The surface this binder covers is a patch where helix, loop and strand meet on a stress-response A/B barrel domain-containing protein. The binder is a nanobody (VHH). All structures and binding effects described here come from computation, and none has been measured.

Target sequence: MIKHIVMWKLKEQAEGADRATNAREMKRRLDECATVVPGILTFEVTLAQPDLEATYDVVLYSEFADRAALEGYIKHPTHQAVVPFIGAIREGRQCMDYEV

Starting nanobody: QWQLVESGGGLVQAGGSLRLSCTASGFSIRPATMGWYRQTAGNEREWVAFIAADGDTLYADSVEGRFTISRDNAKNTVYLQMNSLKPEDTAVYYCAAAIWSKRRGGLERYWGQGTPVTVSS

Backbone model:
Amino acid sequence: MIKHIVMWKLKEQAEGADRATNAREMKRRLDECATVVPGILTFEVTLAQPDLEATYDVVLYSEFADRAALEGYIKHPTHQAVVPFIGAIREGRQCMDYEV
Amino acid sequence: QWQLVESGGGLVQAGGSLRLSCTASGFSIRPATMGWYRQTAGNEREWVAFIAADGDTLYADSVEGRFTISRDNAKNTVYLQMNSLKPEDTAVYYCAAAIWSKRRGGLERYWGQGTPVTVSS
């Protein structure tokens, strides 16, 4: 099983919208990726919550059956379509993949 | 109430074949990723095979080339054809359905009761 954890810091303004608007749109688009390949075991996109400490604006917590499932997700057209949008609105990205 | 019911398990000699079936009631498998897991005594469940709603498949390395997952949405049923069985394939086999839940914001997983498979040497 591969855990794929990504946190993004978003620009205050980008793509004609504020951070909060862009975070919601990013979540909407990423959620469409939740079932694109058969080996996605967990797929949760969460925005920073006002009553909990968050140093990033958006987190993806995901788990994949194996490396082939993760690679299939990365290469999938639905995911590839989201990448330019995320690149335009983010100012930082942290990622950790690890096998368990 | 929803339910997943496995059938087709049993005792078979090494090199033999079995076909497992899993029929859903109370929900449609059409939007779901369907899968098979197995569990040996004292161990965690391990995934065996998955099939997405569009028919794409994924197999564990230990079963690839020997097992085939398929689905029949009209019968609300998923199958696992198990060929060239080995003693190491001895386990309780569980059917599972994974469906995206907008309300929860994540995948929800539903389990069957399991069907035992024993492969004798």

Residues are numbered sequentially along each chain, not by an antibody scheme. On the target, a helix bearing K27, D31 and A34 leads through the loop T35 to I40 into the strand L41 to E44, with A65 and D66 nearby. Each mutant is built on the best design so far, the incumbent, and compared with it. Substitutions are always in the nanobody.

We begin with W100→H in CDR3, where the tryptophan rests against target D31 and A34. Binding after this substitution is predicted to be much weaker. The mutant has no reliable bound arrangement from which to read contacts, but the smaller, more polar histidine ring probably covers the helix less well.

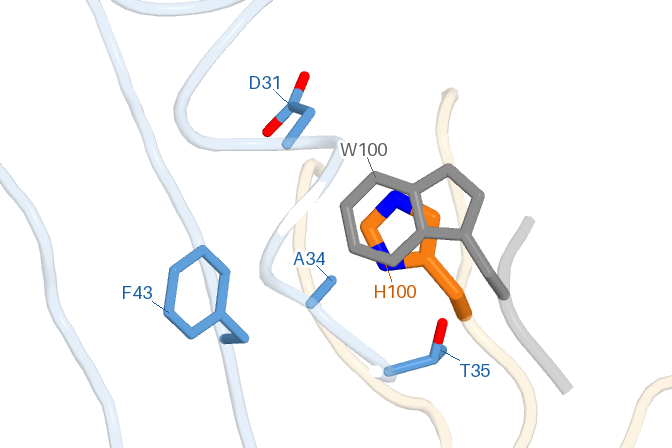
W100→H, with the old side chain in gray, the new one in orange, and target D31, A34, T35 and F43 in blue. In every panel, a dashed line is a polar contact in that particular model; the text goes by what most predictions agree on, which may be fewer bonds.

F50→T replaces a CDR2 phenylalanine that lies against target P38, G39 and L41. The prediction: a far worse binder. No dependable complex emerges. A short, polar threonine presumably cannot span the hydrophobic surface that the ring covers.

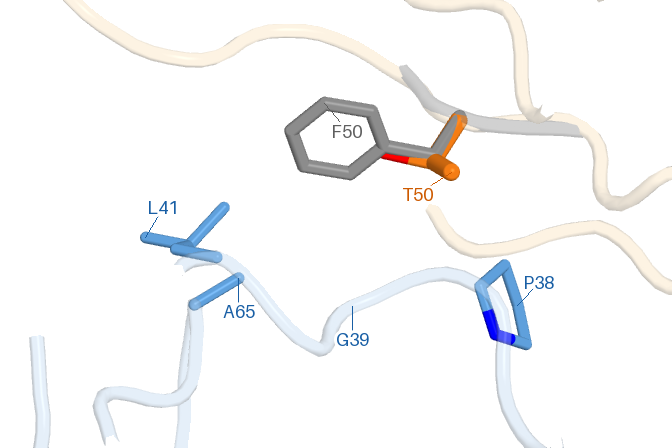
F50→T overlaid on the incumbent's pose, with target P38, G39, L41 and A65.

L58→D changes another CDR2 residue in contact with target P38. Note that predicted binding goes down sharply. The nanobody's placement becomes uncertain, plausibly because a carboxylate is costly to strip of water and a proline ring offers it nothing in return.

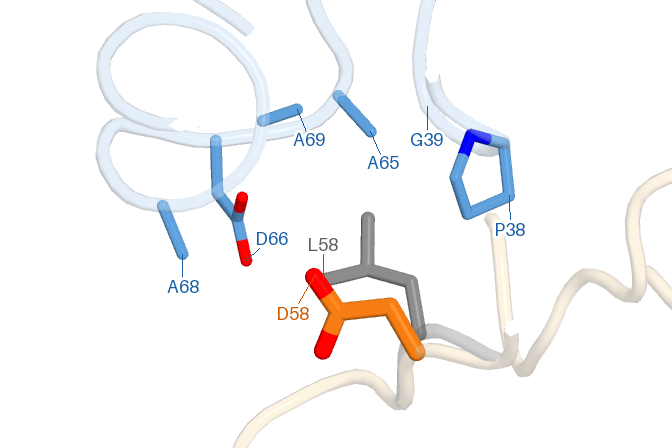
L58→D on the incumbent's pose, near target P38, A65 and D66.

G105→K adds a side chain where CDR3 only grazes target F43 and E44. This variant is predicted to be affinity-lowering, and its bound geometry is unresolved. Repulsion from target K27 is one possible cause, though no modelled contact shows it.

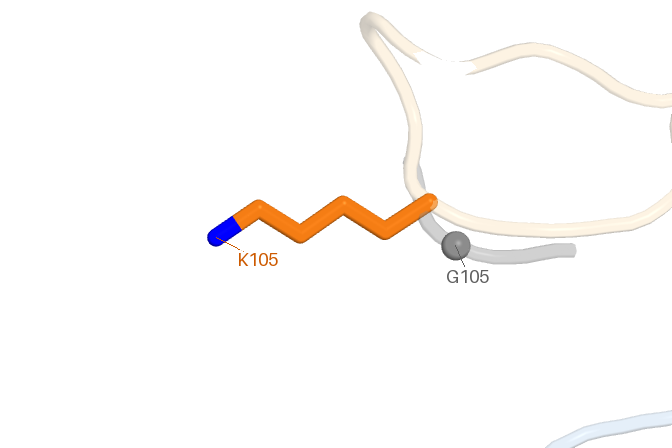
G105→K, with no target residue close enough to be drawn.

A52→W + R109→W alters two loops. In CDR2, A52 sits against target P38, and in CDR3, R109 hydrogen bonds to the backbone of target L41. Binding after the pair is computed to be much weaker. Without a trustworthy complex, we can suspect crowding at 52 or the loss of that hydrogen bond, but this mutant cannot separate them.

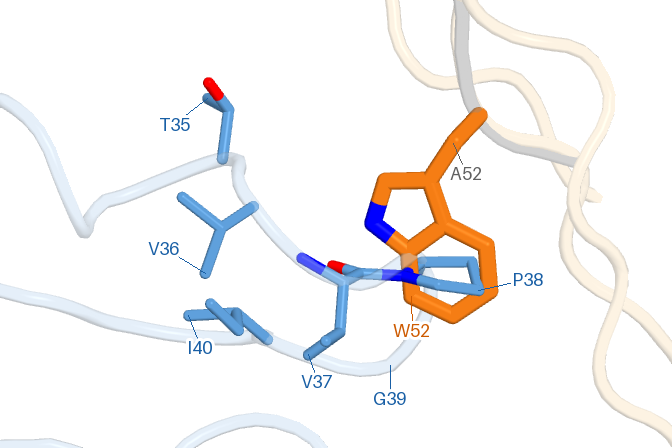
A52→W superimposed on the incumbent's pose, beside target T35 to I40.

L107→V shortens a CDR3 side chain that leans on target I40. The expected result: a far worse binder. The mutant cannot be placed with confidence. Valine is still hydrophobic, but it branches closer to the backbone, so reach and shape may matter here.

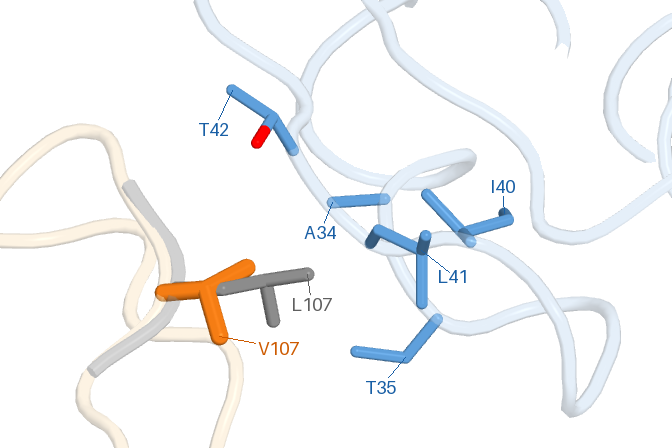
L107→V on the incumbent's pose, with target A34, I40 and L41.

A98→I enlarges a CDR3 residue that has no consistent contact with the target. Here predicted binding goes up greatly, and the mutant becomes the incumbent. The isoleucine only brushes target I40 and L41, but binder L107 gains contact with target L41 and F43, while binder T33 loses target P38. So light a direct contact suggests that isoleucine helps partly by bracing CDR3 against the strand.

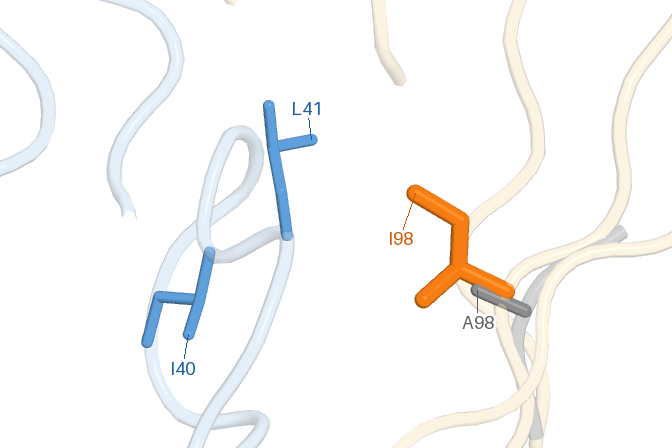
A98→I beside target I40 and L41.

With I98 in place, L58→D + L107→V combines two earlier substitutions. Binder L58 now touches target P38 and D66, and binder L107 lies along target I40 to F43. The variant is computed to be strongly affinity-lowering, with no settled binding mode. Each substitution is harmful alone in the starting design, and I98 evidently cannot offset the two together.

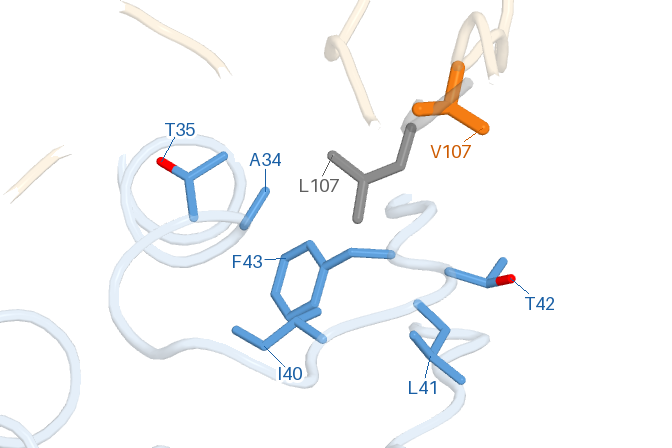
L107→V from the double mutant, laid on the incumbent's pose near target A34 and I40 to F43.

A52→Y puts an aromatic ring where the binder's methyl group meets target P38. Binding after the change is predicted to be far weaker. No credible complex is obtained, and the likely explanation is too little room beside the target loop.

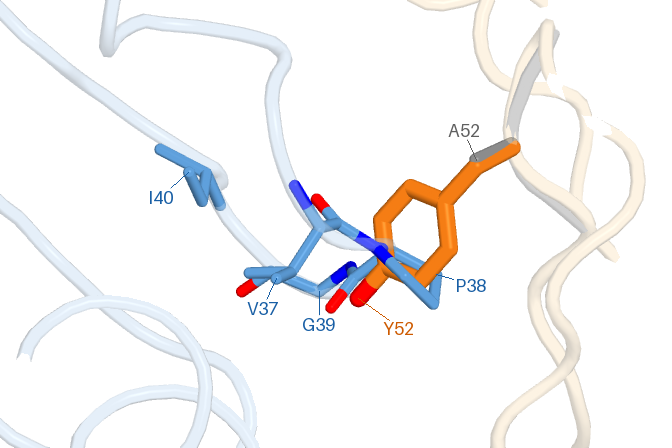
A52→Y overlaid on the incumbent's pose, with target V37 to I40.

A52→N tries a small amide at the same contact with target P38. The prediction: a better binder, so N52 joins I98 in the incumbent. Asparagine keeps the proline contact, and binder R104 gains a salt bridge to target E44. A modest increase in size may fill the space without crowding it, although the local contacts do not explain the gain.

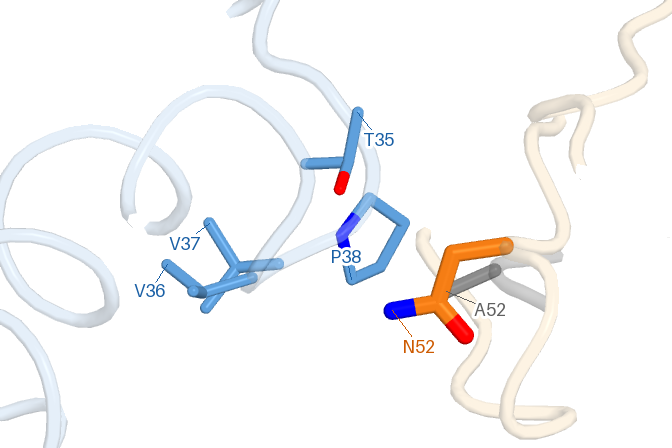
A52→N beside target T35, V36, V37 and P38.

G105→E + G106→R replaces adjacent CDR3 glycines. Both skim target F43 and E44, and G105 also skims target K27 and V45. Note that computed binding goes up, and both substitutions are carried forward. Binder E105 lies against target K27 and binder R106 against target E44, each forming a salt bridge. Binder I98 settles onto target L41, while binder R104 gives up its bridge to E44. Complementary charges probably outweigh the closeness of E105 to the negative target D31, but neither substitution can be credited alone.

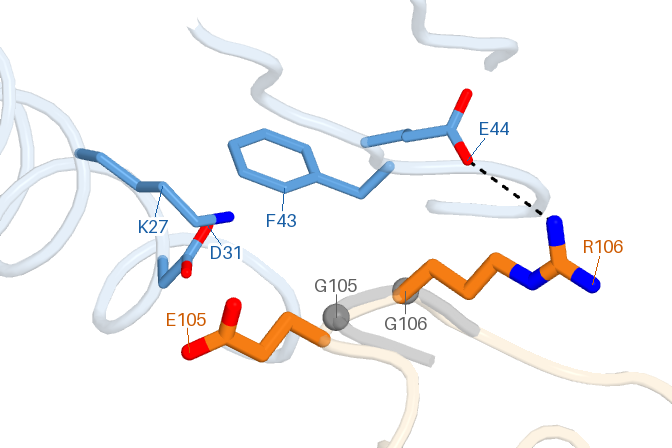
G105→E + G106→R with target K27, D31, F43 and E44.

F50→S + N52→G trims two CDR2 side chains. Both touch target P38, and F50 also reaches target L41 and A65. This variant is predicted to lower affinity. Serine keeps only the proline, which glycine scarcely reaches. Framework W47 loses its hydrogen bond to the target A65 backbone and its contact with target D66. Binder L58 and L107 pick up target A69 and A34, respectively, apparently too little to replace the lost packing.

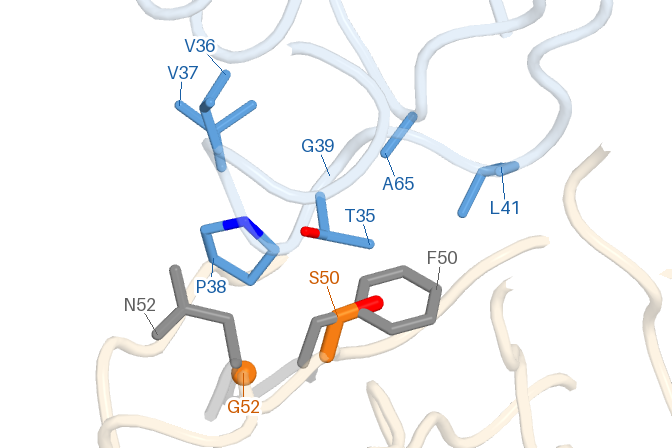
F50→S + N52→G with target P38, G39, L41 and A65.

R109→N shortens an arginine that now makes only glancing contact with target L41, T42 and E63. Binding after this substitution is expected to be much weaker, and the complex is no longer well defined. Such faint contacts do not account for so large a loss. The arginine may support the shape of CDR3 or offer a useful charge near target E63.

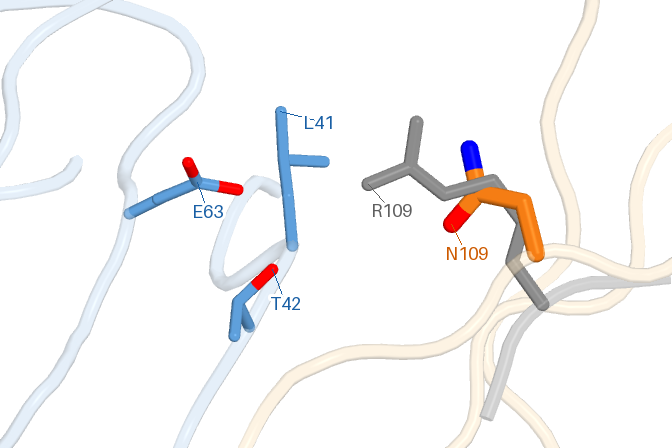
R109→N on the incumbent's pose, near target L41, T42 and E63.

L58→V puts a smaller hydrophobic residue where leucine meets target P38 and D66. The computed result: a worse binder. Valine holds the proline but loses D66, while binder R109 gains a salt bridge to target E63. Together with the aspartate mutant, this suggests that the position needs both length and nonpolar character.

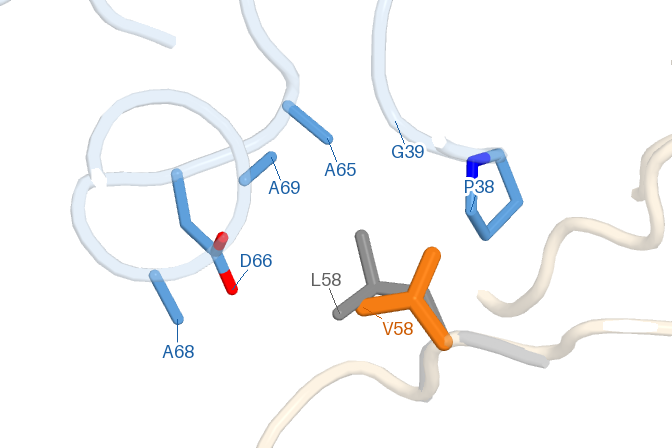
L58→V with target P38, A65, D66 and A69.

L107→V returns on the present incumbent, whose leucine contacts target I40, T42 and F43 and shares a backbone hydrogen bond with F43. Predicted binding goes down, though less steeply than in the starting design. Valine keeps the hydrogen bond, T42 and F43, but trades I40 for target A34. Binder R109 gains contact with target L41 and a salt bridge to target E63. A backbone bond can survive a side-chain change, so the missing reach to I40 is the likelier cost.

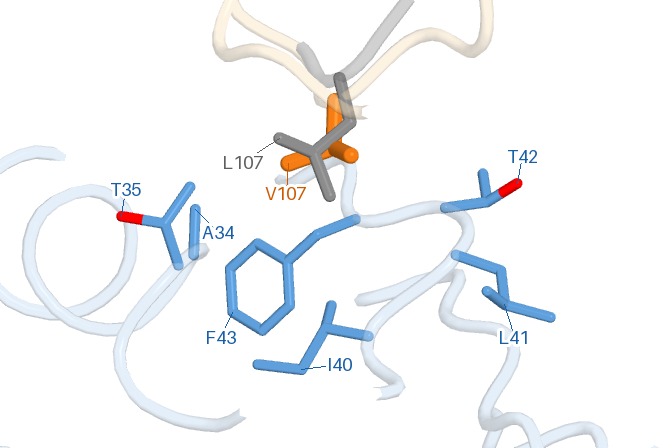
L107→V among target A34, I40, T42 and F43.

N52→W exchanges the asparagine against target P38 for the largest side chain. The variant is modelled as strongly affinity-lowering, and no convincing placement is found. Tryptophan acts alone this time, which supports the crowding inferred from tyrosine.

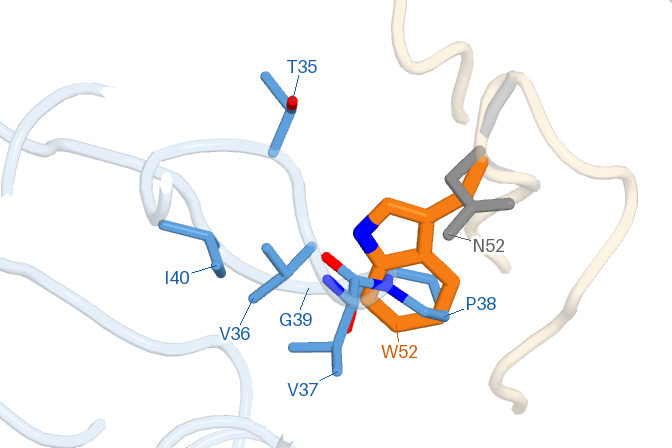
N52→W superimposed on the incumbent's pose, beside target T35 to I40.

D56→I removes a charge from a CDR2 position that also touches target P38. Binding after the substitution is predicted to be about the same, and the incumbent keeps D56. Isoleucine makes the same contact, perhaps at a spot exposed enough to accept either chemistry.

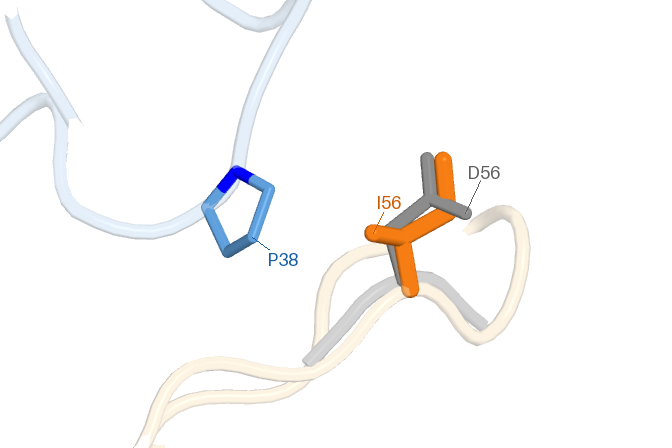
D56→I next to target P38.

N52→Y + I98→F introduces rings where asparagine meets target P38 and isoleucine meets target L41. The prediction: a far worse binder, with no reliable bound structure. Tyrosine at 52 is already damaging alone in an earlier incumbent and could explain the loss, so the effect of phenylalanine at 98 remains unknown.

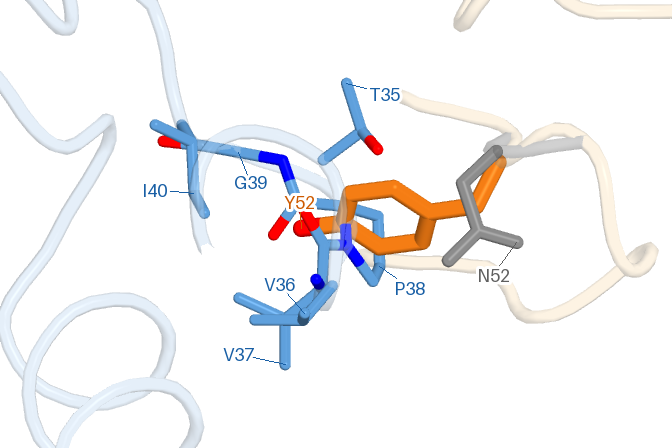
N52→Y from the double mutant, laid on the incumbent's pose beside target T35 to I40.

The best design overall carries A52→N + A98→I + G105→E + G106→R. It is predicted to bind far better than the starting nanobody, and its interface is modelled with confidence.

Final sequence: QWQLVESGGGLVQAGGSLRLSCTASGFSIRPATMGWYRQTAGNEREWVAFINADGDTLYADSVEGRFTISRDNAKNTVYLQMNSLKPEDTAVYYCAAIIWSKRRERLERYWGQGTPVTVSS

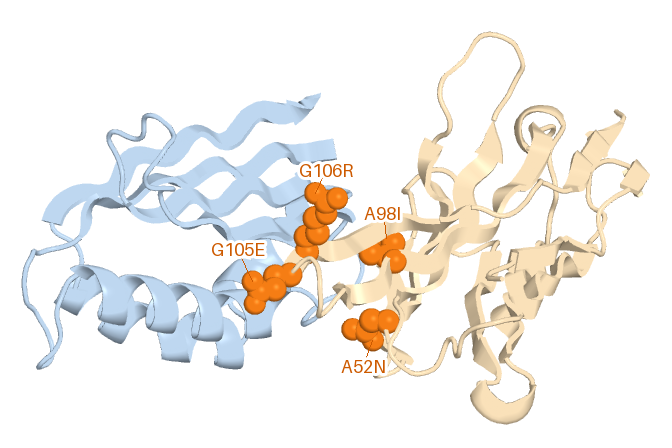
The whole final complex, with the target in pale blue, the binder in pale orange, and side chains that differ from the start as orange spheres.

What does this target want from a binder? Around target P38, the predictions favor a close-fitting CDR2, with an aromatic ring at 50, leucine at 58 and a compact asparagine at 52, while 56 accepts either aspartate or isoleucine. Framework W47 extends the interface over target A65 and D66, although it is never varied here.

In CDR3, the predictions favor tryptophan at 100 against the target helix, isoleucine at 98 beside target L41, and leucine at 107 reaching target I40. They also favor glutamate at 105 and arginine at 106 as a pair, facing target K27 and E44, and keeping arginine at 109 despite its light contact. The changes they argue against are large aromatics at 52, smaller or more polar residues at 50, 58 and 100, valine at 107, lysine at 105 and asparagine at 109.